# Reading a Binder Interface One Change at a Time

## The target and its site

The target is a HAD family hydrolase from Sulfolobales, and the sequence used here may be only one domain of it. HAD enzymes form a very large family, many of whose members remove phosphate groups.

Target sequence: MKYAVWIDGVILKIDLTDILYNIYKGTPITDIPITTETFEDWKELLNIRDEIYLLSPYDEKTTKEIVNKLELNFPFISNNGKTKPSKAPYEELFRRTNWDPLNVITIGSSPLDLLSARFYDSRIKVVCIERFRDCSRYSPYLISKDMSSLINSLRRLRKI

The site lies mostly on helices, with a few loop residues at its edges. Its character is mixed. Tyr21, Tyr24, Phe119 and Tyr138 offer aromatic surface, and Leu112, Leu115, Pro85 and Pro111 add greasy patches. Around them stand many positive charges: Lys25, Lys82, Lys87, Arg118, Arg133 and Arg137. Asp18 is a lone acid among them.

The binder is a small helical protein of 79 residues.

Starting design: MSEEEFKRLMRKARRLIRAQFNENGDIDPTVVNYLIIFFEDFFLEKSDDLSEEQRQEAREFLEEIKEELKQEVKERKNQ

Folding the sequences together gives this model.
């Protein structure tokens, strides 16, 4: 499997759903809030041995600063003008990687993450960590309460 | 919300949902259903910006789309 992992709401302790929805519907918002605070269990993500690409709602400069501070050694897609729920992050991901959508699991925490993937290709397996929001109405491939539970579920499913 | 902003958002919502219906041979009713749920959650029920009249107009639009989805599924079964 190949993994596309949103940094916000999965690693970073921040819920950007409402502000990114407002930007998507056309509300003029100049700045997206930034944090480097992480969830305590985020490092369980490192138990995934398969390829990981990070997805970021922030521009390249901000994403680089966060990735460097957290010592993340993964490639990343930054916000180049459009982000979730737009399909643009996945268009860039698949362009750079040439991955097969049937072999991709994407990990997010927000309805915007799930929709972004589905707007690109509905065959992508969308996984939700319910850090802030209930994902059940969106019928993700897998729902977990935290990173440890997510990793255990992926092992049971033989995805890692 | 102003009537101009509301009309703009309704046109955007209609365009996004209708685009999913019109892809030949590749319409995914699951994606259409997720768009409906997303607009119910974020546009209709949780937004404080809408007047009651605007909420009712948006509800009628979404019910129209739900009915069209049901008809599309039935027509495919009968083919």
């Amino acid at each position: 499997m190949k993994y596309a992992v949103w940094i916000d709401g999965v690693i970073l302790k921040i819920d950007l759903t409402d502000i990114l929805y407002n930007i998507y519907k056309g509300t003029p918002i100049t700045d997206i809030p930034i944090t480097t605070e992480t969830f305590e269990d985020w490092k369980e993500l490192l138990n995934i041995r398969d390829e990981i690409y990070l997805l970021s709602p922030y521009d390249e400069k901000t994403t680089k600063e966060i990735v460097n501070k957290l010592e993340l050694n993964f490639p990343f897609i930054s916000n180049n003008g459009k982000t979730k729920p737009s399909k643009a992050p996945y268009e860039e991901l698949f362009r750079r990687t040439n991955w097969d959508p049937l072999n991709v699991i994407t990990i997010g925490s927000s309805p915007l993450d799930l929709l972004s993937a589905r707007f690109y290709d509905s065959r992508i397996k969308v996984v939700c960590i319910e850090r802030f929001r209930d994902c059940s109405r969106y019928s993700p491939y897998l729902i977990s309460k935290d990173m440890s539970s997510l990793i255990n579920s992926l092992r049971r499913l033989r995805k890692i | 919300m102003s009537e101009e902003e509301f009309k703009r958002l309704m046109r955007k919502a209609r365009r996004l949902i209708r685009a999913q219906f019109n892809e030949n041979g590749d319409i995914d009713p699951t994606v259409v259903n997720y768009l409906i749920i997303f607009f119910e959650d974020f546009f209709l029920e949780k937004s404080d910006d809408l007047s009651e009249e605007q909420r009712q107009e948006a509800r009628e639009f979404l019910e129209e789309i739900k009915e069209e989805l049901k008809q599309e599924v039935k027509e495919r079964k009968n083919q």

All the structures and outcomes below are computed predictions, and none has been tested by experiment. Each step makes a change to the working design, meaning the best design so far, and compares the two.

## Step 1: Asp41Phe

Grafting Asp41Phe onto the working design is predicted to loosen its grip on the target, so the change is dropped. Asp41 sits in the binder's second helix. Neither version gives a pose firm enough to say what this residue touches, so the contacts cannot explain the result. One inference is available from chemistry alone: the change removes a negative charge, and this site is rich in positive ones.

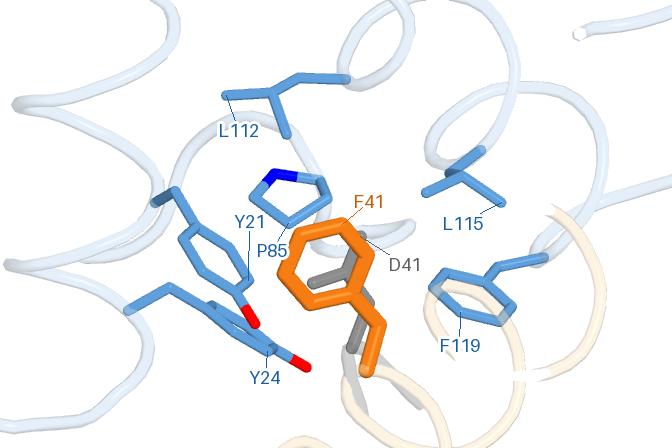
Close-up of Asp41Phe, with the old side chain gray, the new one orange and the target's Tyr21, Tyr24, Pro85, Leu112, Leu115 and Phe119 blue, the old binder being laid onto the new pose. Here and below, any dashes link polar atoms that lie close in one sampled model; the text goes by what most predictions agree on, which may be fewer bonds.

## Step 2: Asp41Asn

Now consider Asp41Asn. The predicted call is that it reduces binding, and Asp41 stays. Asparagine is close to aspartate in size and still polar, but it carries no charge. That makes this a cleaner test than phenylalanine, and it points the same way: the negative charge itself may be what matters. The pose remains too uncertain to name a partner on the target.

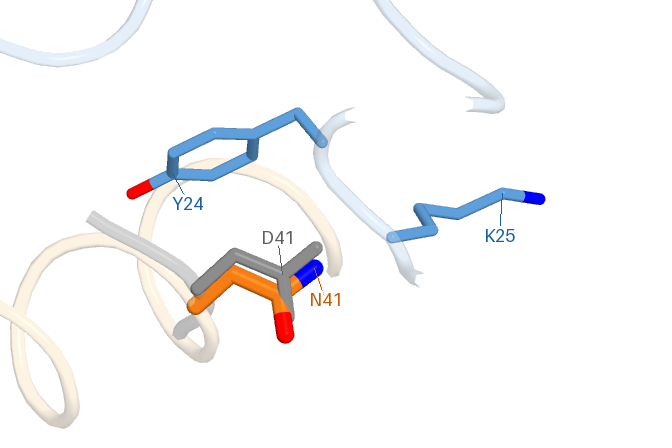
Close-up of Asp41Asn with the target's Tyr24 and Lys25, the old binder laid onto the new pose.

## Step 3: Asp41Arg

The Asp41Arg variant is predicted to bind worse than the working design, which is kept as it is. Here the charge is not just removed but reversed. A positive side chain facing a surface full of lysine and arginine would be expected to meet repulsion, though without a dependable pose this remains an inference.

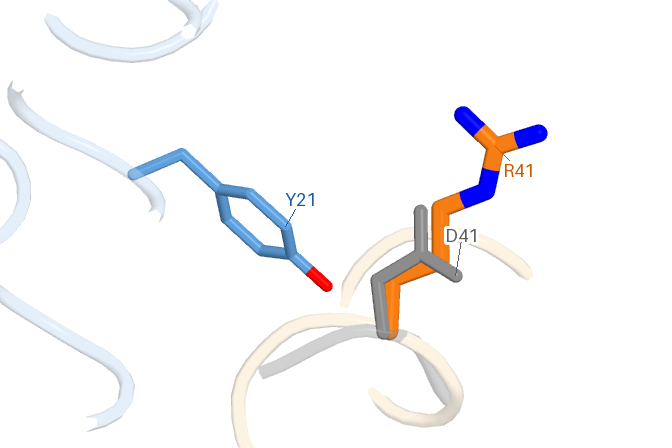
Close-up of Asp41Arg with the target's Tyr21, the old binder laid onto the new pose.

## Step 4: Asp41Ile

Grafting Asp41Ile onto the working design is predicted to weaken its hold on the target, and the change is not kept. Isoleucine is greasy and uncharged. Like the other three replacements at this position, it lacks the negative charge of aspartate, the one feature whose loss they all share. Once more, no reliable contacts are available before or after the change.

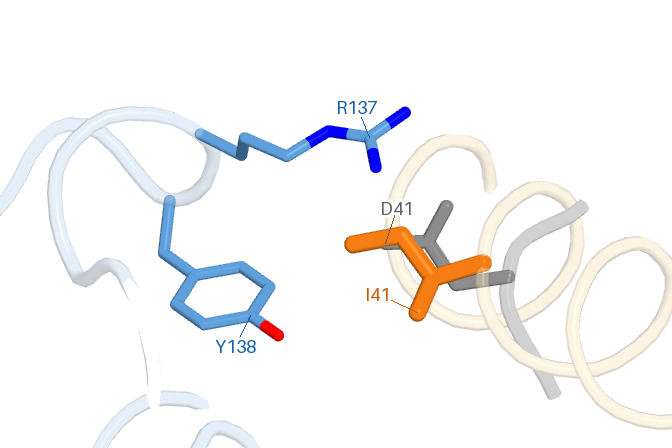
Close-up of Asp41Ile with the target's Arg137 and Tyr138.

## Step 5: Tyr34Arg

Move along the second helix to Tyr34Arg. The predicted call is reduced binding, so Tyr34 remains. The change swaps an aromatic side chain with a polar hydroxyl for a long, positively charged one. Added positive charge is a plausible handicap against this basic site. The model does not place either version with confidence, so what Tyr34 does at the interface is still an open question.

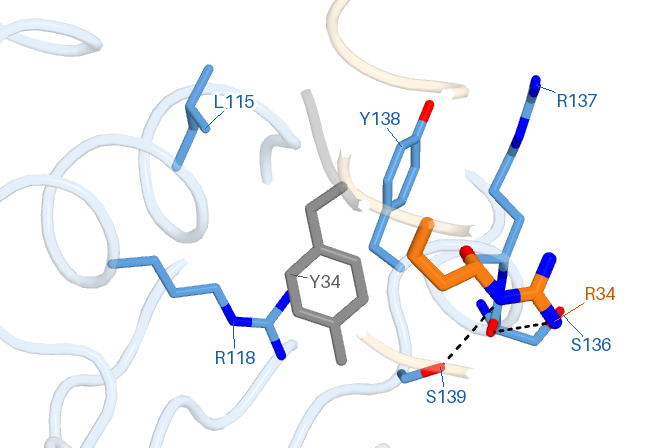
Close-up of Tyr34Arg with the target's Leu115, Arg118, Ser136, Arg137, Tyr138 and Ser139.

## Step 6: Ile37Asp

For the Ile37Asp variant, the interface is predicted to bind worse, and the working design carries on unchanged. Ile37 lies one helical turn after Tyr34. Aspartate is smaller than isoleucine, and it is charged where isoleucine is greasy. If Ile37 faces a nonpolar patch, that trade would cost packing. The poses are too unsure to confirm it. Note that a negative charge is no cure-all, even on a basic site: its position matters.

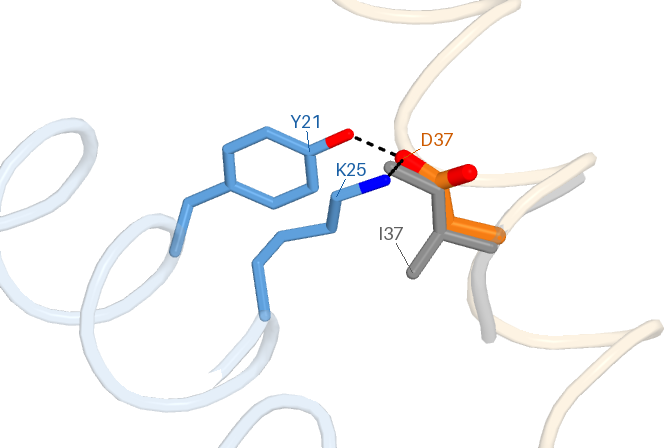
Close-up of Ile37Asp with the target's Tyr21 and Lys25, the old binder laid onto the new pose.

## Step 7: Tyr34Lys

Grafting Tyr34Lys onto the working design is predicted to loosen its grip on the target, and the change is set aside. Lysine, like arginine in step 5, brings a positive charge and loses the aromatic ring. The two results agree, and the same inference covers both: another positive charge suits this surface poorly. Neither structure is settled enough to show contacts.

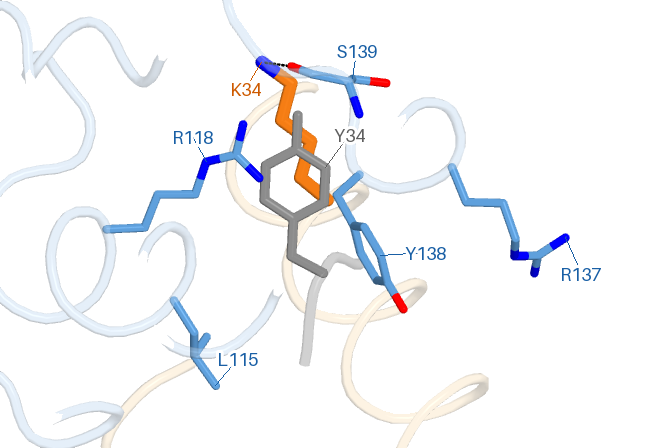
Close-up of Tyr34Lys with the target's Leu115, Arg118, Arg137, Tyr138 and Ser139.

## Step 8: Lys12Asn

Turn to the first helix and Lys12Asn. The predicted call is that it enhances binding, and the variant becomes the working design. What Lys12 was doing beforehand is unknown, since its pose was not dependable. In the new model the pose firms up, and Asn12 makes only light contact with the target's Tyr24, Lys25 and Gly26. Contacts this slight do not account for much. A reasonable inference is that losing a positive charge near the target's Lys25 eases repulsion.

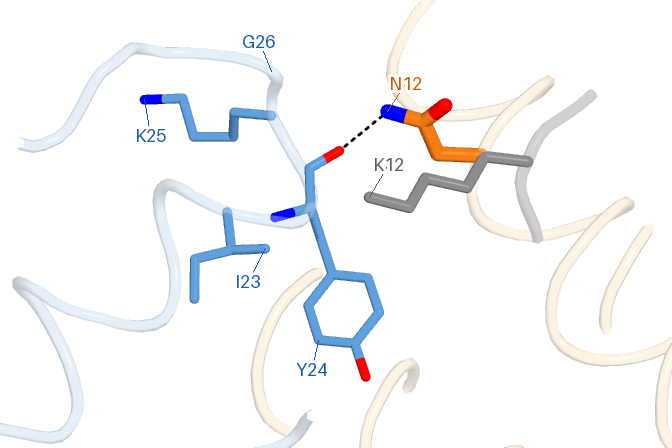
Close-up of Lys12Asn with the target's Ile23, Tyr24, Lys25 and Gly26.

## Step 9: Tyr34Gln

The Tyr34Gln variant is predicted to bind worse than the working design, so the change is rejected. This time the starting contacts can be read. Tyr34 packs against the target's Arg118, Tyr138 and Ser139, and its side chain hydrogen bonds to the backbone of Tyr138. With glutamine, the model no longer settles on a trustworthy pose. Glutamine is polar and can hydrogen bond, but it has no aromatic ring, which probably costs packing surface here.

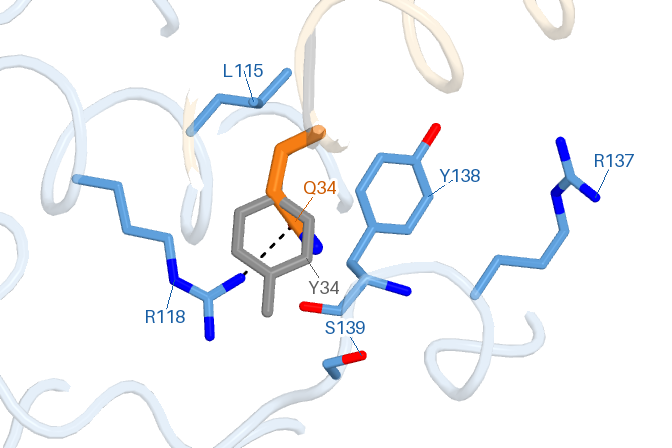
Close-up of Tyr34Gln with the target's Leu115, Arg118, Arg137, Tyr138 and Ser139.

## Step 10: Arg8Tyr

Grafting Arg8Tyr onto the working design is predicted to weaken binding, and Arg8 is retained. Arg8 is near the start of the first helix and has no lasting contact with the target. After the change, the predicted pose becomes unreliable. Since there was no contact to lose, the interface does not explain this result.

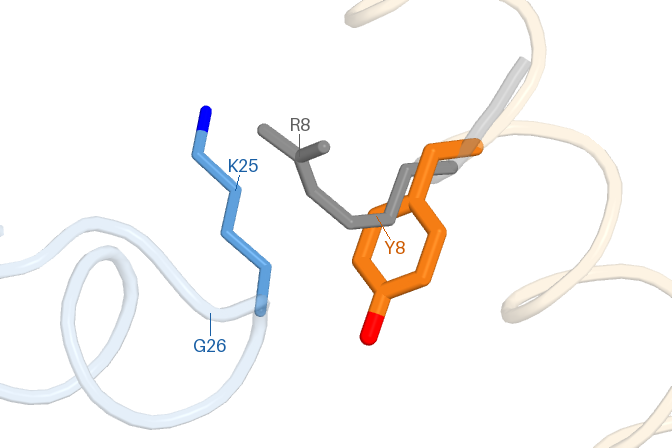
Close-up of Arg8Tyr with the target's Lys25 and Gly26.

## Step 11: Tyr34Phe

Tyr34Phe is the most delicate change at this position, because phenylalanine keeps the ring and drops only the hydroxyl. The predicted call: it reduces binding, and Tyr34 stays. In the working design, Tyr34 combines its packing with a side-chain hydrogen bond to the backbone of the target's Tyr138. Phenylalanine cannot make that bond, a likely reason for the decline. The variant's own pose is too uncertain to show what replaces it.

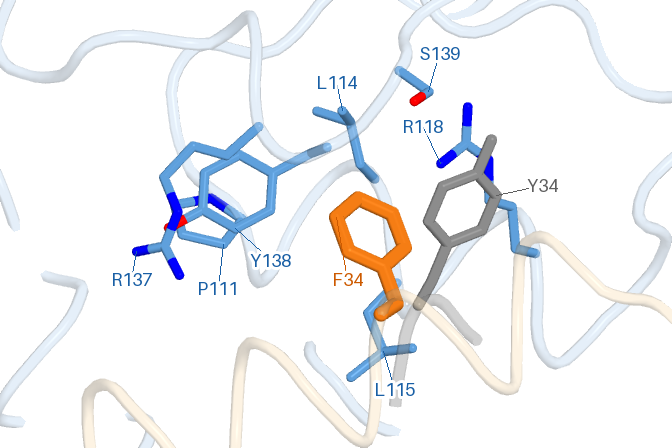
Close-up of Tyr34Phe with the target's Pro111, Leu114, Leu115, Arg118, Arg137, Tyr138 and Ser139.

## Step 12: Asn24Thr

For the Asn24Thr variant, the interface is predicted to bind far better, a large gain, and it becomes the working design. Asn24 ends the first helix and has no steady contact with the target. Thr24 packs against the target's Phe119, and threonine's methyl group may suit that aromatic neighbor better than asparagine's fully polar end.

The surroundings shift too. Binder Gln20 gains a hydrogen bond to the target's Tyr24, the backbone of Glu23 gains one to Lys87, and Phe38 now packs on Pro85. In exchange, Asp28 loses its hydrogen bond to Ser122. The gain therefore goes with a wider rearrangement, not with one contact alone.

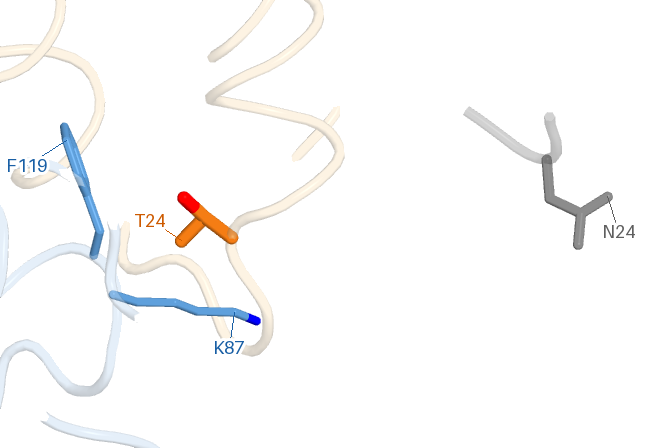
Close-up of Asn24Thr with the target's Lys87 and Phe119, the old binder laid onto the new pose.

## Step 13: Phe43Glu

Grafting Phe43Glu onto the working design is predicted to improve its grip on the target, and the change is carried forward. Phe43, near the end of the second helix, packs on the target's Tyr21. Glu43 keeps that packing, adds a hydrogen bond to Tyr21, and forms a salt bridge with Lys25. The likely benefit is a negative charge placed beside a positive one. Elsewhere, binder Gln20 now also packs on the target's Tyr24.

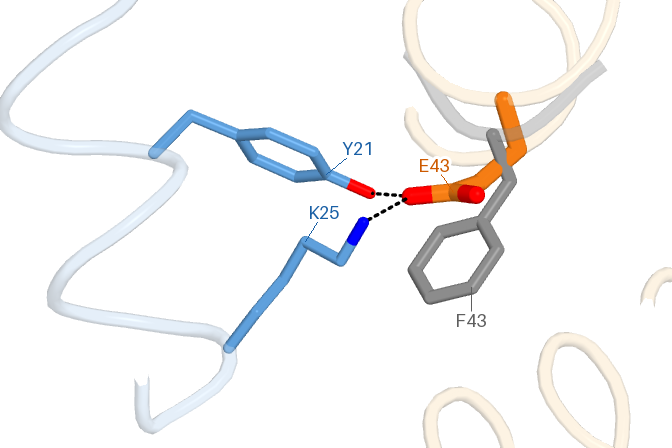
Close-up of Phe43Glu with the target's Tyr21 and Lys25.

## Step 14: Leu16Val

Next comes Leu16Val, a change that trims a greasy side chain only slightly. The predicted call is a large reduction in binding, and Leu16 is kept. Leu16 packs against the target's Lys25 from the first helix, while the shorter Val16 holds no steady contact. The losses spread to the second helix: Phe38 no longer packs on the target's Tyr24 and Pro85, and Phe39 lets go of Tyr24. Valine's shorter reach is the probable start of this, though the model cannot prove the order of events.

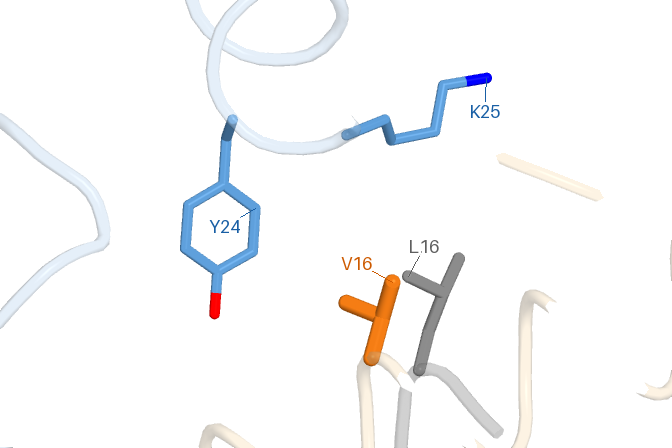
Close-up of Leu16Val with the target's Tyr24 and Lys25.

## Step 15: Ile37Ala

The Ile37Ala variant is predicted to bind worse, so the working design stands. With a confident pose, the role of Ile37 is now visible: it packs on the target's Arg137 and Tyr138. Alanine is still nonpolar but much smaller, and only a faint touch on those two residues remains. Lost packing surface is the natural inference, and it fits the aspartate result from step 6 as well. Binder Gln20 also stops packing on the target's Tyr24.

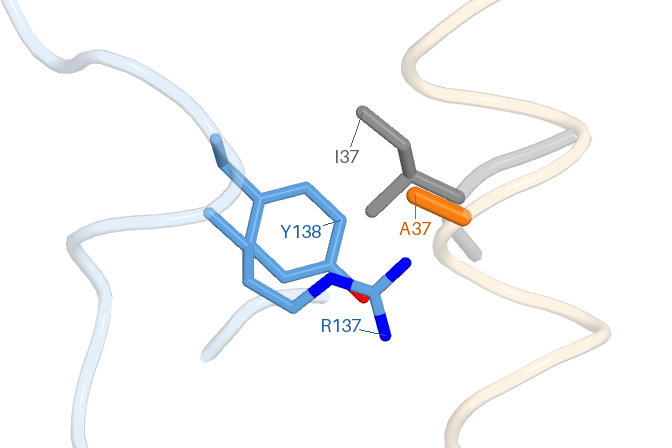
Close-up of Ile37Ala with the target's Arg137 and Tyr138.

## Step 16: Arg55Lys

Grafting Arg55Lys onto the working design is predicted to leave its grip on the target about the same, and the change is not adopted. Position 55 is in the third helix, away from the target, and neither side chain makes steady contact with it. The positive charge is also preserved. Two distant contacts do vanish in the model, the packing of binder Gln20 and Phe39 on the target's Tyr24. Their loss comes with no clear penalty, a caution against reading too much into any single contact.

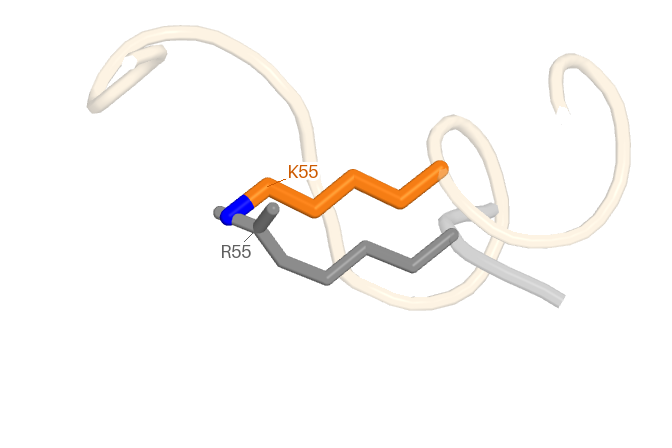
Close-up of Arg55Lys, with no target residue close enough to be drawn.

## Step 17: Gln20Glu

For the Gln20Glu variant, the interface is predicted to bind much worse, and Gln20 is retained. Gln20 hydrogen bonds to the target's Tyr24 and packs on both Tyr24 and Phe119. Glu20 keeps the hydrogen bond and the Phe119 packing but loses the packing on Tyr24, as does binder Phe39. Those same two losses did little harm in step 16, so the contacts do not explain so large a drop. The added negative charge is the obvious difference, but how it hurts is unclear.

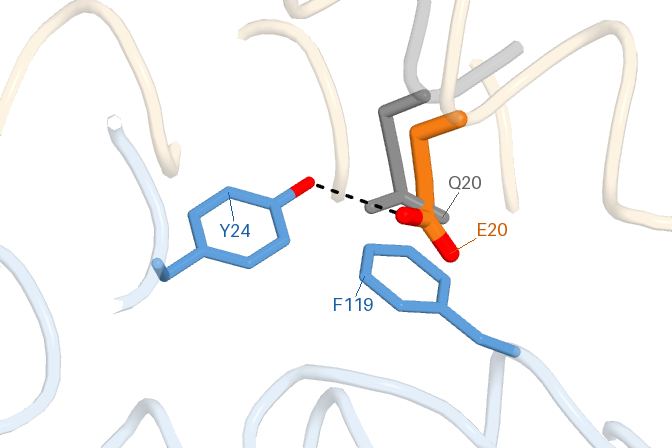
Close-up of Gln20Glu with the target's Tyr24 and Phe119.

## The best design

The best design is the one reached at step 13. It carries Lys12Asn, Asn24Thr and Phe43Glu, and is predicted to bind far better than the starting design, with a confident interface.

Final design: MSEEEFKRLMRNARRLIRAQFNETGDIDPTVVNYLIIFFEDFELEKSDDLSEEQRQEAREFLEEIKEELKQEVKERKNQ

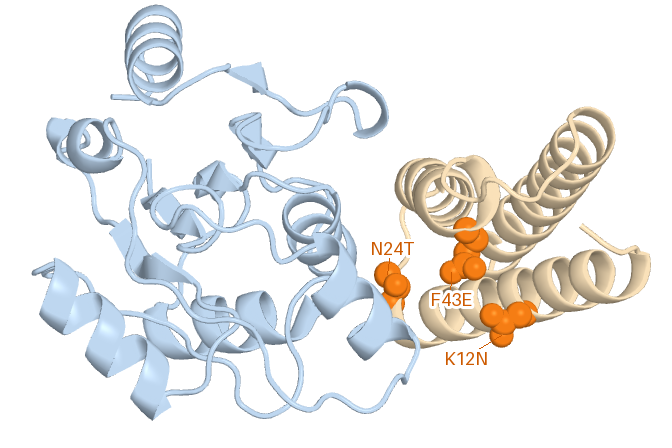
The whole final complex, with the target pale blue, the binder pale orange and the side chains that differ from the start shown as orange spheres.

## What this target wants from a binder

The predictions favor a second helix that presents greasy and acidic side chains together. Phe38 sits at the center, packing on the target's Tyr21, Tyr24, Pro85, Leu112 and Leu115, while Phe42 covers Thr17, Tyr21 and Pro111. Val31 and Leu35 pack on Phe119. These four were never varied, so their importance is read from contacts alone.

Position 37 favors a bulky nonpolar residue against Arg137 and Tyr138; both alanine and aspartate are predicted to be worse. Position 34 favors tyrosine over arginine, lysine, glutamine and phenylalanine, which suggests that ring and hydroxyl both count. The final model keeps the packing of Tyr34 but no longer shows its hydrogen bond, so the hydroxyl's role is less certain.

Acids are favored where they meet a base. In the final model, Asp41 forms a salt bridge with Arg137 and a hydrogen bond to Tyr138, in keeping with the poor showing of all four replacements. Glu43 pairs with Lys25, and the untested Glu40 and Glu23 pair with Arg137 and Lys82.

On the first helix, the predictions favor leucine at 16, uncharged glutamine at 20 and threonine at 24. Asparagine is preferred to lysine at 12, for reasons that stay tentative.

What to avoid follows from the same results: extra positive charge at 34 or 41, shortened greasy side chains at 16 or 37, and acids placed without regard to position, as at 20 and 37.